Nanobody design against a cupin protein from Aureimonas

The target is an (S)-ureidoglycine aminohydrolase cupin domain-containing protein from Aureimonas, possibly just one domain of it. The site spans strands and adjoining loops, mixing hydrophobic side chains with threonines and glutamates.

Target sequence: MTMPIFNISDDIDLTPAMPAQGREGGSYRRQIWQDSTENGTIIAVWKAESGIYNYPGRDLEETFVVVEGEAIYSQADETPVTIGPGTIVSIAKGVPSRLEILSPFRKLATVIPKP

Starting binder, a 126-residue nanobody: QVQLQESGGGLVQAGGSLRLSCAASGSLSGLFRMGWYRQAPGKEREFVAGIFSDGRTFYADSVKGRFTISRDNAKNTVYLQMNSLKPEDTAVYYCAVVRKLGRVPGTGVYRVYYYWGQGTQVTVSS

Here is the predicted structure of the unmutated complex.
């Protein structure tokens, strides 16, 4: 058995940039691990350049930690805050959010698409 | 609070250039970033270019290599030099100031506040 090992700063295995919801242009993503098919839990590295990402309320839960870069972040109508390396954000099902990426940005996210 | 005075918009032929200015005044403590956003009819407002108070600059992919943001720190004025303009650049361009104010207790993060200009129209004809 080989242990899957990944350096979060490594770009070599990221998928090509794809259009991102809420803006033109794209983001890079690598799915590191997916759990059993019954809940479909995903752990992924997400990378993006500067821009605004508007997310509607989604039928999923997400928790992420910022690894690199700076952003302005808000959920629903709450006052936006700065986030940066080490910040942990938890997003409940159905909650809209806004992420404005201010500098080259990287997060590690856990996503549960059918909680 | 914060007052933003924009200038420099107008009508220009494709391939031409325009220079936008935005002068900020009023309560500028905690100034974190100044920048330009744009909104075309029927589309969401999108980021164009920004400059942090420390001088770092960042651009949307669609404008890299064509647009340059700069700042005169003494005048709290930001400029957007727009070259090689395309019809797709047609939009209302908004100046924005972001202030970082108010630490959120127990979190290590800061609240931010956006201040917007009234916008200036840029129209690029083919």
């Amino acid at each position: 058995m080989t242990m899957p090992i990944f350096n979060i700063s490594d770009d070599i295995d990221l998928t090509p940039a794809m259009p991102a919801q809420g803006r033109e242009g794209g983001s890079y993503r690598r799915q590191i691990w997916q759990d059993s098919t019954e809940n479909g839990t995903i752990i992924a590295v997400w990378k993006a350049e500067s821009g605004i990402y508007n997310y509607p309320g989604r039928d999923l839960e997400e928790t992420f930690v910022v690894v690199e870069g700076e952003a302005i972040y808000s959920q629903a109508d709450e006052t936006p805050v700065t986030i940066g390396p080490g910040t942990i954000v938890s997003i409940a099902k159905g909650v809209p959010s806004r992420l404005e990426i201010l500098s080259p940005f990287r997060k590690l996210a856990t996503v549960i698409p059918k909680p | 609070q914060v007052q933003l005075q924009e200038s420099g918009g107008g009508l220009v032929q494709a391939g031409g250039s325009l220079r936008l200015s935005c002068a900020a005044s009023g309560s500028l403590s905690g100034l974190f970033r100044m920048g330009w956003y744009r909104q075309a009819p029927g589309k969401e407002r999108e980021f164009v270019a920004g400059i942090f108070s420390d001088g770092r600059t960042f651009y949307a992919d669609s404008v890299k290599g064509r647009f340059t943001i700069s700042r005169d720190n003494a005048k709290n004025t930001v400029y957007l030099q727009m070259n090689s303009l395309k019809p797709e650049d047609t939009a209302v361009y908004y100046c924005a100031v972001v202030r970082k104010l108010g630490r959120v207790p127990g979190t290590g993060v800061y609240r931010v506040y956006y201040y917007w200009g009234q916008g200036t129209q840029v129209t690029v004809s083919s």

Every structure and binding outcome here is a computational prediction, not a measurement. Numbering runs sequentially along each chain rather than following an antibody scheme. Each round edits the template, the best binder so far, which stays unchanged unless a replacement is named.

1. What does phenylalanine 52 to tryptophan do? This CDR2 residue packs against target Leu102. Result: The variant is predicted to bind worse, with no reliable placement on the target. The larger ring may not fit beside Leu102.

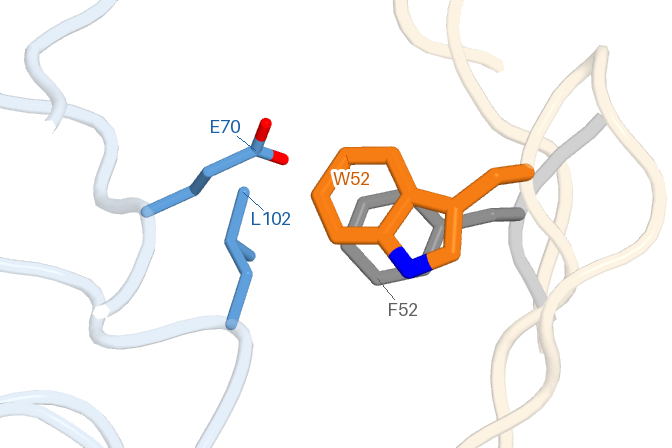
Phenylalanine 52 to tryptophan near target Glu70 and Leu102, with the old side chain gray, the new one orange and target residues blue. Each close-up shows one of several predicted models, with close polar atoms joined by dashes; some don't hold up in repeat predictions, and the text doesn't count them.

2. How does leucine 101 to isoleucine fare? This CDR3 residue has no steady target contact. Result: Predicted binding is better, and the variant becomes the template. Ile101 makes no steady contact either, while binder Lys100 and Tyr113 lose their packing on target Thr82 and Thr79, respectively. The contacts do not explain the gain.

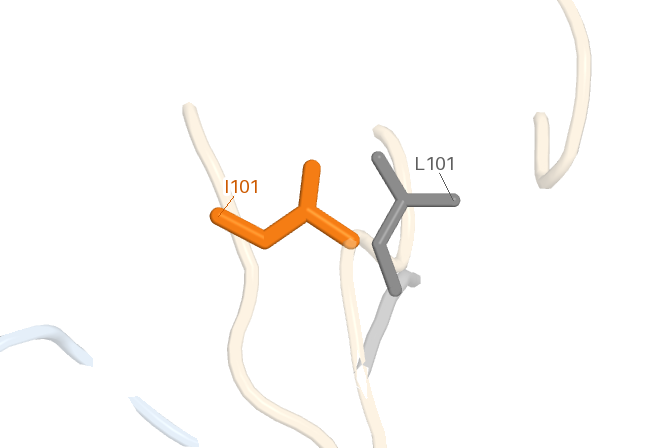
Leucine 101 to isoleucine, with no target residue close enough to draw.

3. What follows from phenylalanine 58 to leucine with valine 112 to methionine? Phe58 in CDR2 rests on target Ser103 and Pro104. Val112 in CDR3 packs on target Ile72 and Pro80 and hydrogen-bonds to Pro80, backbone to backbone. Result: The pair is predicted to bind far worse, and its position is uncertain. Methionine might crowd the backbone pairing, but either edit could be responsible.

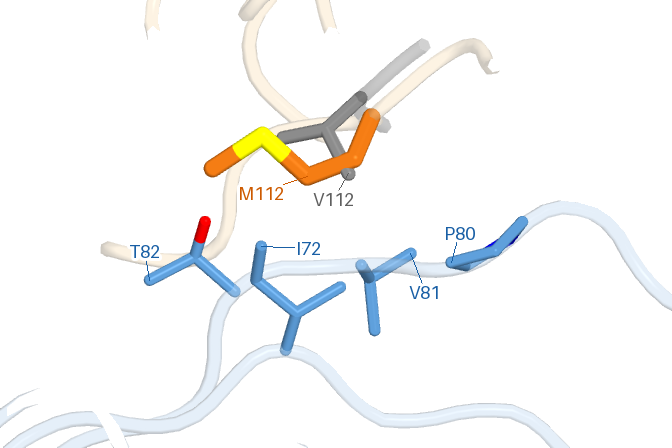
Valine 112 to methionine near target Ile72, Pro80, Val81 and Thr82.

4. What about arginine 111 to isoleucine with tyrosine 114 to phenylalanine? In CDR3, Arg111 lies against target Thr79, while Tyr114 packs on target Ile72 and Glu100 and hydrogen-bonds to Arg98 and Glu100. Result: Predicted binding is far worse, and no dependable complex emerges. Losing the tyrosine hydroxyl is a plausible cause, though not separable from the other edit.

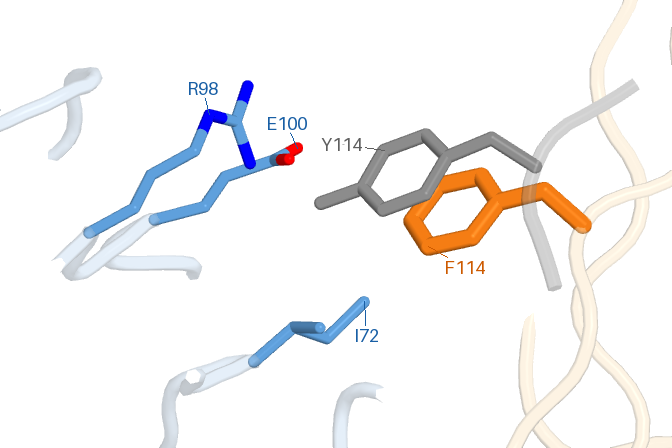
Tyrosine 114 to phenylalanine near target Ile72, Arg98 and Glu100.

5. How does the binder respond to arginine 33 to valine with phenylalanine 52 to leucine? Arg33 in CDR1 forms a salt bridge with target Glu100, and both residues pack on target Leu102. Result: It is predicted to bind far worse and finds no convincing position. Shrinking both side chains may leave Leu102 poorly covered, and valine cannot form the salt bridge.

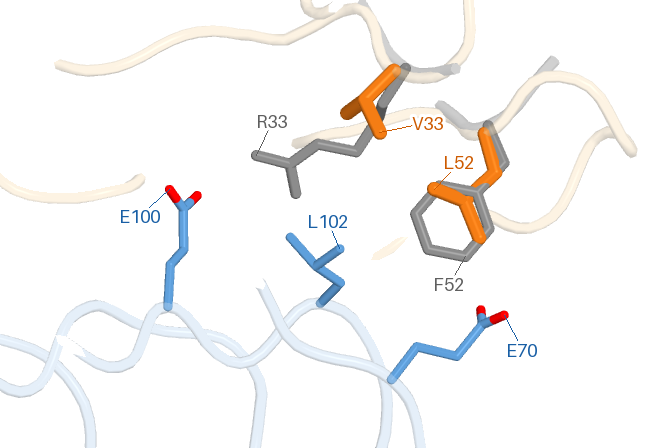
Arginine 33 to valine and phenylalanine 52 to leucine, overlaid on the template's pose near target Glu70, Glu100 and Leu102.

6. What happens with tyrosine 110 to serine and valine 112 to serine? Tyr110 in CDR3 hydrogen-bonds through its backbone to target Thr82; Val112 contacts target Ile72 and Pro80. Result: Far worse binding is predicted, with the placement unresolved. Serine can make the same backbone bonds, so lost hydrophobic packing or a looser loop seems more likely.

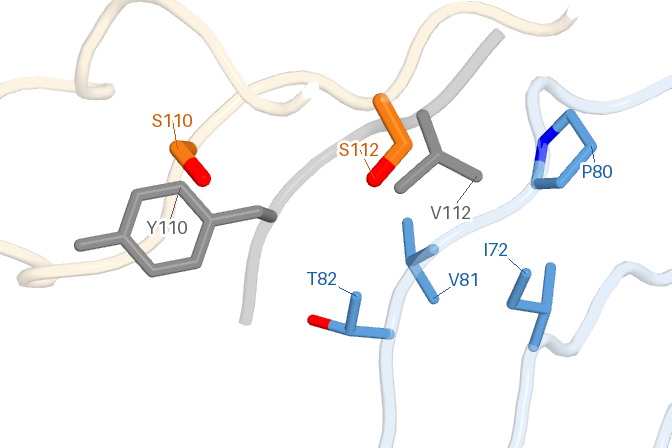
Tyrosine 110 to serine and valine 112 to serine, overlaid on the template's pose near target Ile72, Pro80, Val81 and Thr82.

7. What does arginine 56 to asparagine change? This CDR2 arginine forms a salt bridge with target Glu70. Result: The variant is predicted to bind worse. Asn56 has no steady contact, although binder Asp61 now touches target Glu49. A shorter, neutral side chain cannot replace the charge pair, which probably accounts for the decline.

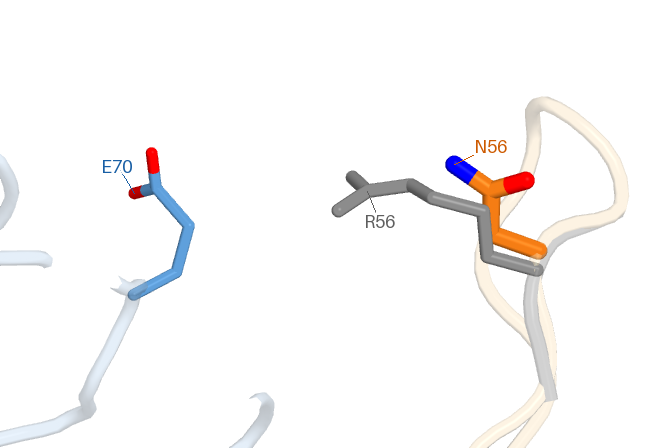
Arginine 56 to asparagine near target Glu70.

8. How do phenylalanine 32 to methionine and phenylalanine 58 to tryptophan fare? Phe32 in CDR1 packs on target Thr82 and Leu102, and Phe58 on target Ser103 and Pro104. Result: Together they are predicted to bind worse. Met32 keeps only Thr82, while Trp58 adds Leu102. In the framework, Glu44 loses a hydrogen bond to target Asn54 and Phe47 loses contact with target Gly51, suggesting a shift in how the binder sits.

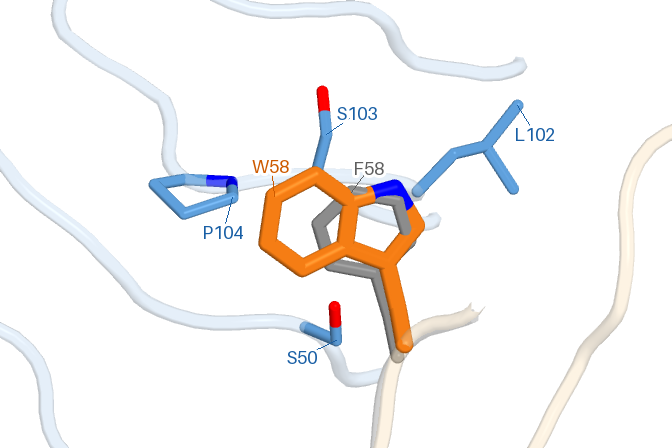
Phenylalanine 58 to tryptophan near target Ser50, Leu102, Ser103 and Pro104.

9. What comes of phenylalanine 58 to leucine with tyrosine 114 to threonine? Phe58 contacts target Ser103 and Pro104; Tyr114 contacts target Ile72, Arg98 and Glu100. Result: The model predicts far worse binding and cannot place the variant reliably. Threonine is probably too short to reach the tyrosine's partners, though Leu58 may also contribute.

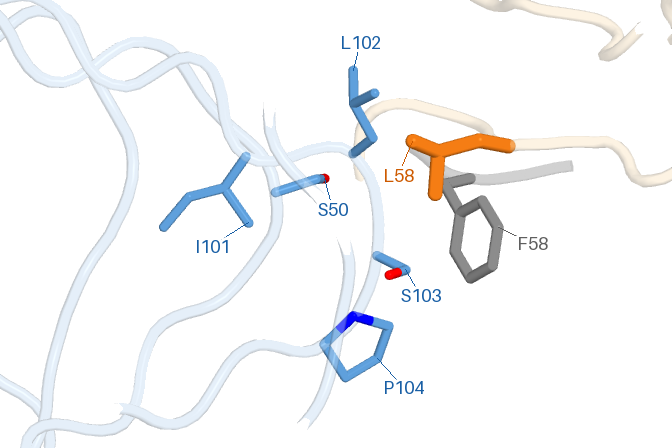
Phenylalanine 58 to leucine near target Ser50, Ile101, Leu102, Ser103 and Pro104.

10. What is the effect of valine 109 to leucine? This CDR3 residue packs on target Val81 and Thr82. Result: Predicted binding is about the same. Leu109 lies against target Thr87 instead, and binder Val104 picks up Val81, so the exchanged contacts may simply balance.

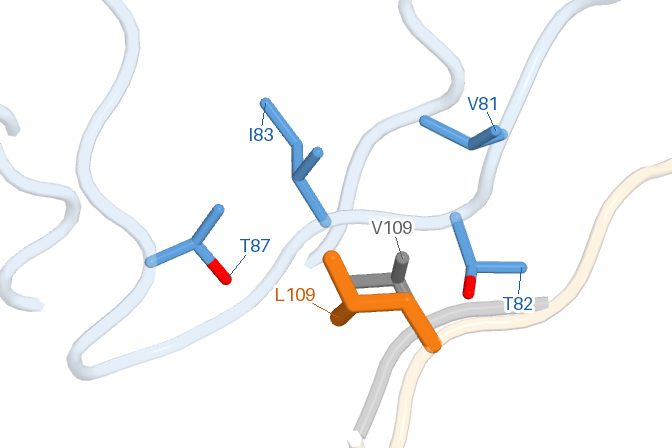
Valine 109 to leucine near target Val81, Thr82, Ile83 and Thr87.

11. What about lysine 100 to leucine with valine 109 to glycine? Lys100 in CDR3 only grazes target Thr82, while Val109 packs on target Val81 and Thr82. Result: This variant is predicted to bind far worse, with no settled position. Glycine removes a side chain and may loosen the loop, but the edits cannot be judged separately.

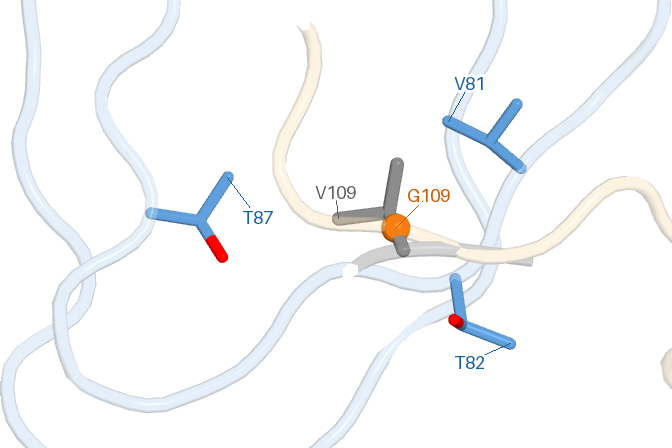
Valine 109 to glycine near target Val81, Thr82 and Thr87.

12. What follows from phenylalanine 32 to tyrosine with phenylalanine 58 to serine? Phe32 touches target Thr82 and Leu102; Phe58 touches target Ser103 and Pro104. Result: The pair is predicted to bind better and is carried forward in the new template. Tyr32 keeps the old packing, adds target Ile72 and hydrogen-bonds to target Glu70. Ser58 hydrogen-bonds to the Leu102 backbone, and binder Phe52 gains contact with Glu70. Binder Arg33 loses its salt bridge to target Glu100, and binder Glu44 its bond to target Asn54. The new hydroxyls may outweigh these losses, but neither edit can take sole credit.

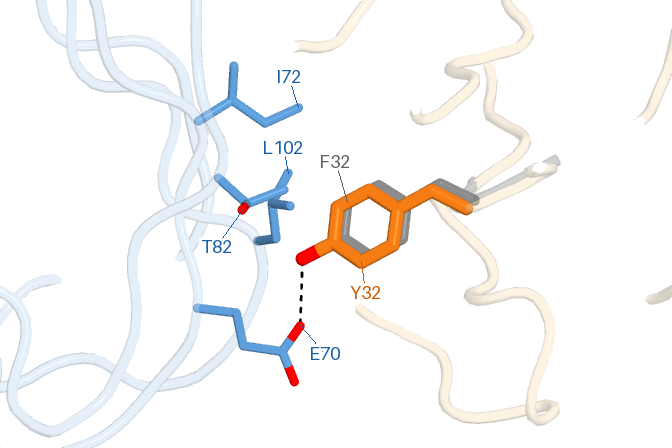
Phenylalanine 32 to tyrosine near target Glu70, Ile72, Thr82 and Leu102.

13. What does arginine 33 to lysine do? Arg33 now packs on target Leu102 and hydrogen-bonds to its backbone. Result: Predicted binding becomes far worse, without a trustworthy placement. Lysine keeps the charge, so arginine's reach and flat, hydrogen-bonding tip probably matter.

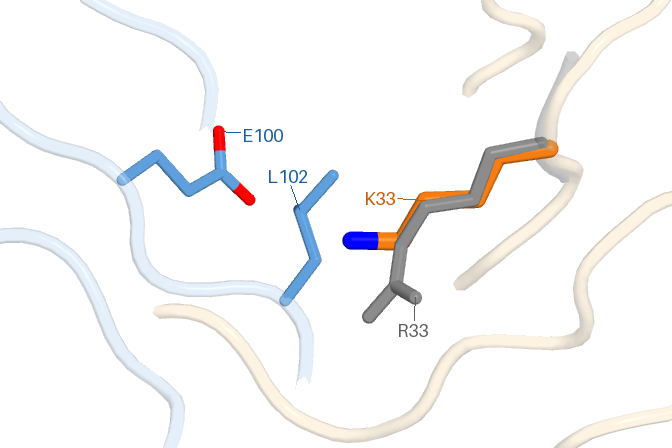
Arginine 33 to lysine, overlaid on the template's pose near target Glu100 and Leu102.

14. How do tyrosine 32 to tryptophan and tyrosine 110 to glycine fare? Tyr32 bonds to target Glu70 and packs on Ile72, Thr82 and Leu102; the Tyr110 backbone bonds to target Thr82. Result: They are predicted to bind far worse, leaving the arrangement uncertain. Tryptophan may crowd the site, glycine may slacken the backbone pairing, or both.

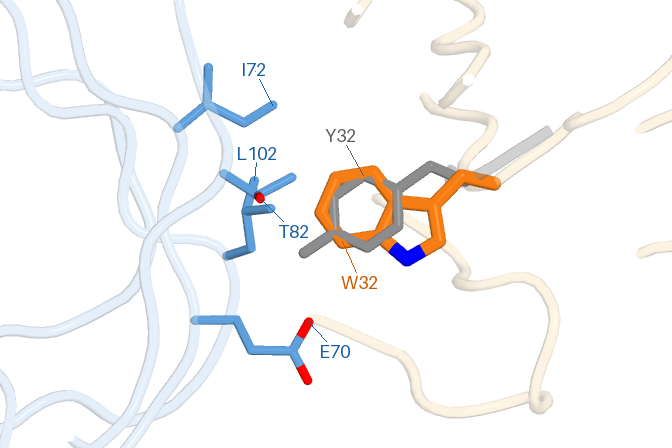
Tyrosine 32 to tryptophan, overlaid on the template's pose near target Glu70, Ile72, Thr82 and Leu102.

15. What happens with phenylalanine 52 to asparagine and arginine 111 to tryptophan? Phe52 packs on target Glu70 and Leu102, and Arg111 on target Thr79. Result: The prediction is far worse binding, with no well-defined complex. Polar asparagine may be a poor partner for leucine, although the bulk of Trp111 could also interfere.

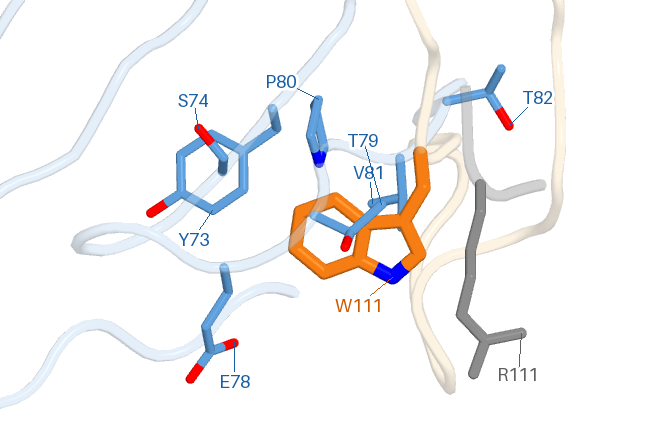
Arginine 111 to tryptophan, overlaid on the template's pose near target Tyr73, Ser74 and Glu78 through Thr82.

16. What comes of arginine 33 to tryptophan with tyrosine 110 to serine? Arg33 packs on and bonds to target Leu102; Tyr110 bonds through its backbone to target Thr82. Result: The variant is predicted to bind worse. Ser110 preserves the backbone bonds, while Trp33 packs on Leu102 without a hydrogen bond. Binder Lys100 regains Thr82, but binder Tyr32, Tyr37 and Phe47 lose packing on target Leu102, Glu100 and Gly51, respectively. The pattern suggests disruption around position 33, without clearing Ser110.

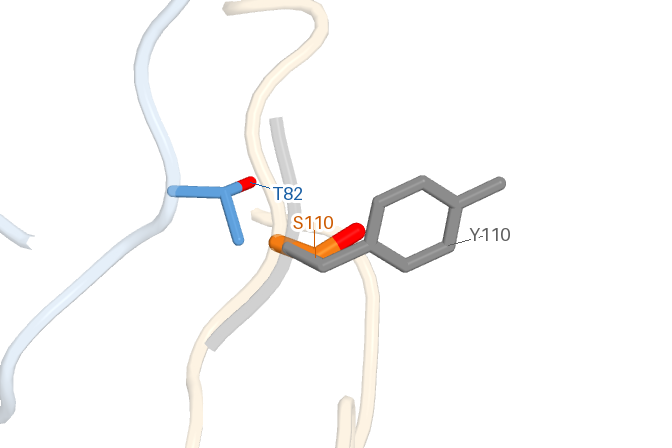
Tyrosine 110 to serine near target Thr82.

17. How does the binder respond to valine 109 to threonine with tyrosine 114 to phenylalanine? Val109 packs on target Thr82; Tyr114 packs on target Ile72 and Glu100 and bonds to Arg98 and Glu100. Result: It is predicted to bind far worse. Thr109 touches target Val81 and Thr82, and Phe114 keeps the packing but loses the hydrogen bonds. The missing hydroxyl is the likelier cause, consistent with rounds 4 and 9, though it is never tested alone.

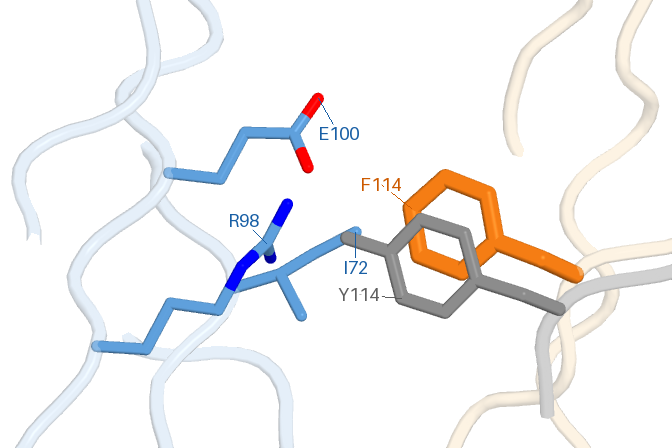
Tyrosine 114 to phenylalanine near target Ile72, Arg98 and Glu100.

18. What about serine 29 to aspartate with valine 109 to asparagine? Ser29 in CDR1 has no steady contact, and Val109 packs on target Thr82. Result: Better binding is predicted, making this variant the template. Asn109 hydrogen-bonds to target Thr87 and the Thr82 backbone, while Asp29 makes no steady contact. The amide plausibly suits this polar patch, but an indirect effect of Asp29 remains possible.

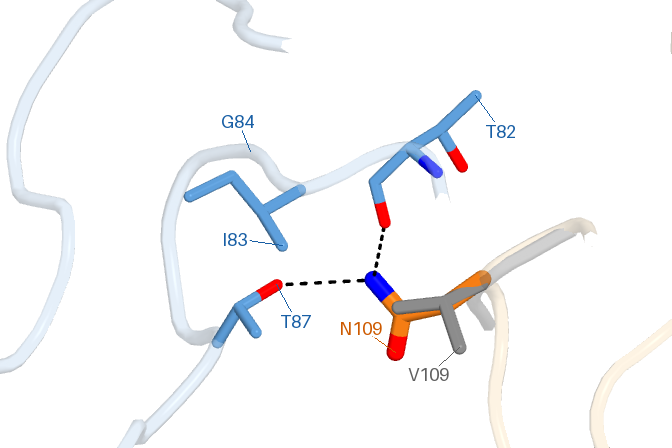
Valine 109 to asparagine near target Thr82, Ile83, Gly84 and Thr87.

The best design overall comes from round 18 and carries Asp29, Tyr32, Ser58, Ile101 and Asn109. It is predicted to bind far better than the starting nanobody, with a confidently modelled interface.

Final sequence: QVQLQESGGGLVQAGGSLRLSCAASGSLDGLYRMGWYRQAPGKEREFVAGIFSDGRTSYADSVKGRFTISRDNAKNTVYLQMNSLKPEDTAVYYCAVVRKIGRVPGTGNYRVYYYWGQGTQVTVSS

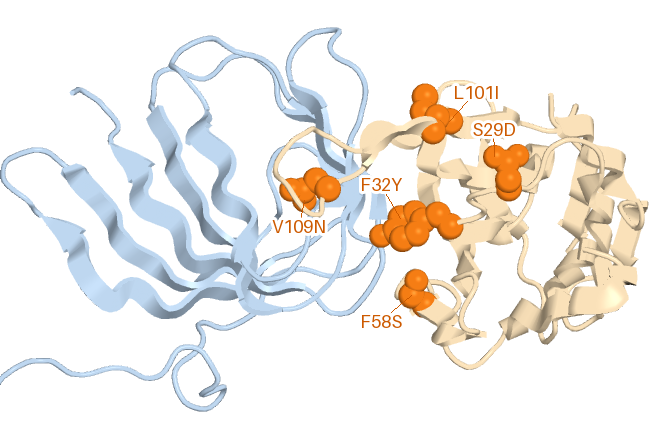
The final complex, with the target pale blue, the binder pale orange and side chains that differ from the start as orange spheres.

What does this target want from a binder? Around target Leu102 and Glu70, the predictions favor packing combined with polar bonds: tyrosine at binder position 32, arginine at 33, phenylalanine at 52, a salt-bridging arginine at 56 and a small, hydrogen-bonding serine at 58.

Along target Pro80 to Thr82, they favor backbone pairing through binder positions 110 and 112, with compact, hydrophobic Val112 against target Ile72 and an amide at 109 reaching target Thr87. Binder Tyr114 supplies a ring for Ile72 and a hydroxyl for target Arg98 and Glu100. Framework Tyr37 and Phe47 cover target Ser50 to Ile52, but are never varied.

Single edits argue against lysine at binder position 33, tryptophan at 52 and asparagine at 56. Paired edits, less conclusively, argue against replacing Tyr114 or Val112 and against glycine at 109 or 110. Overall, the predictions favor well-placed hydrogen bonds alongside existing packing over added bulk.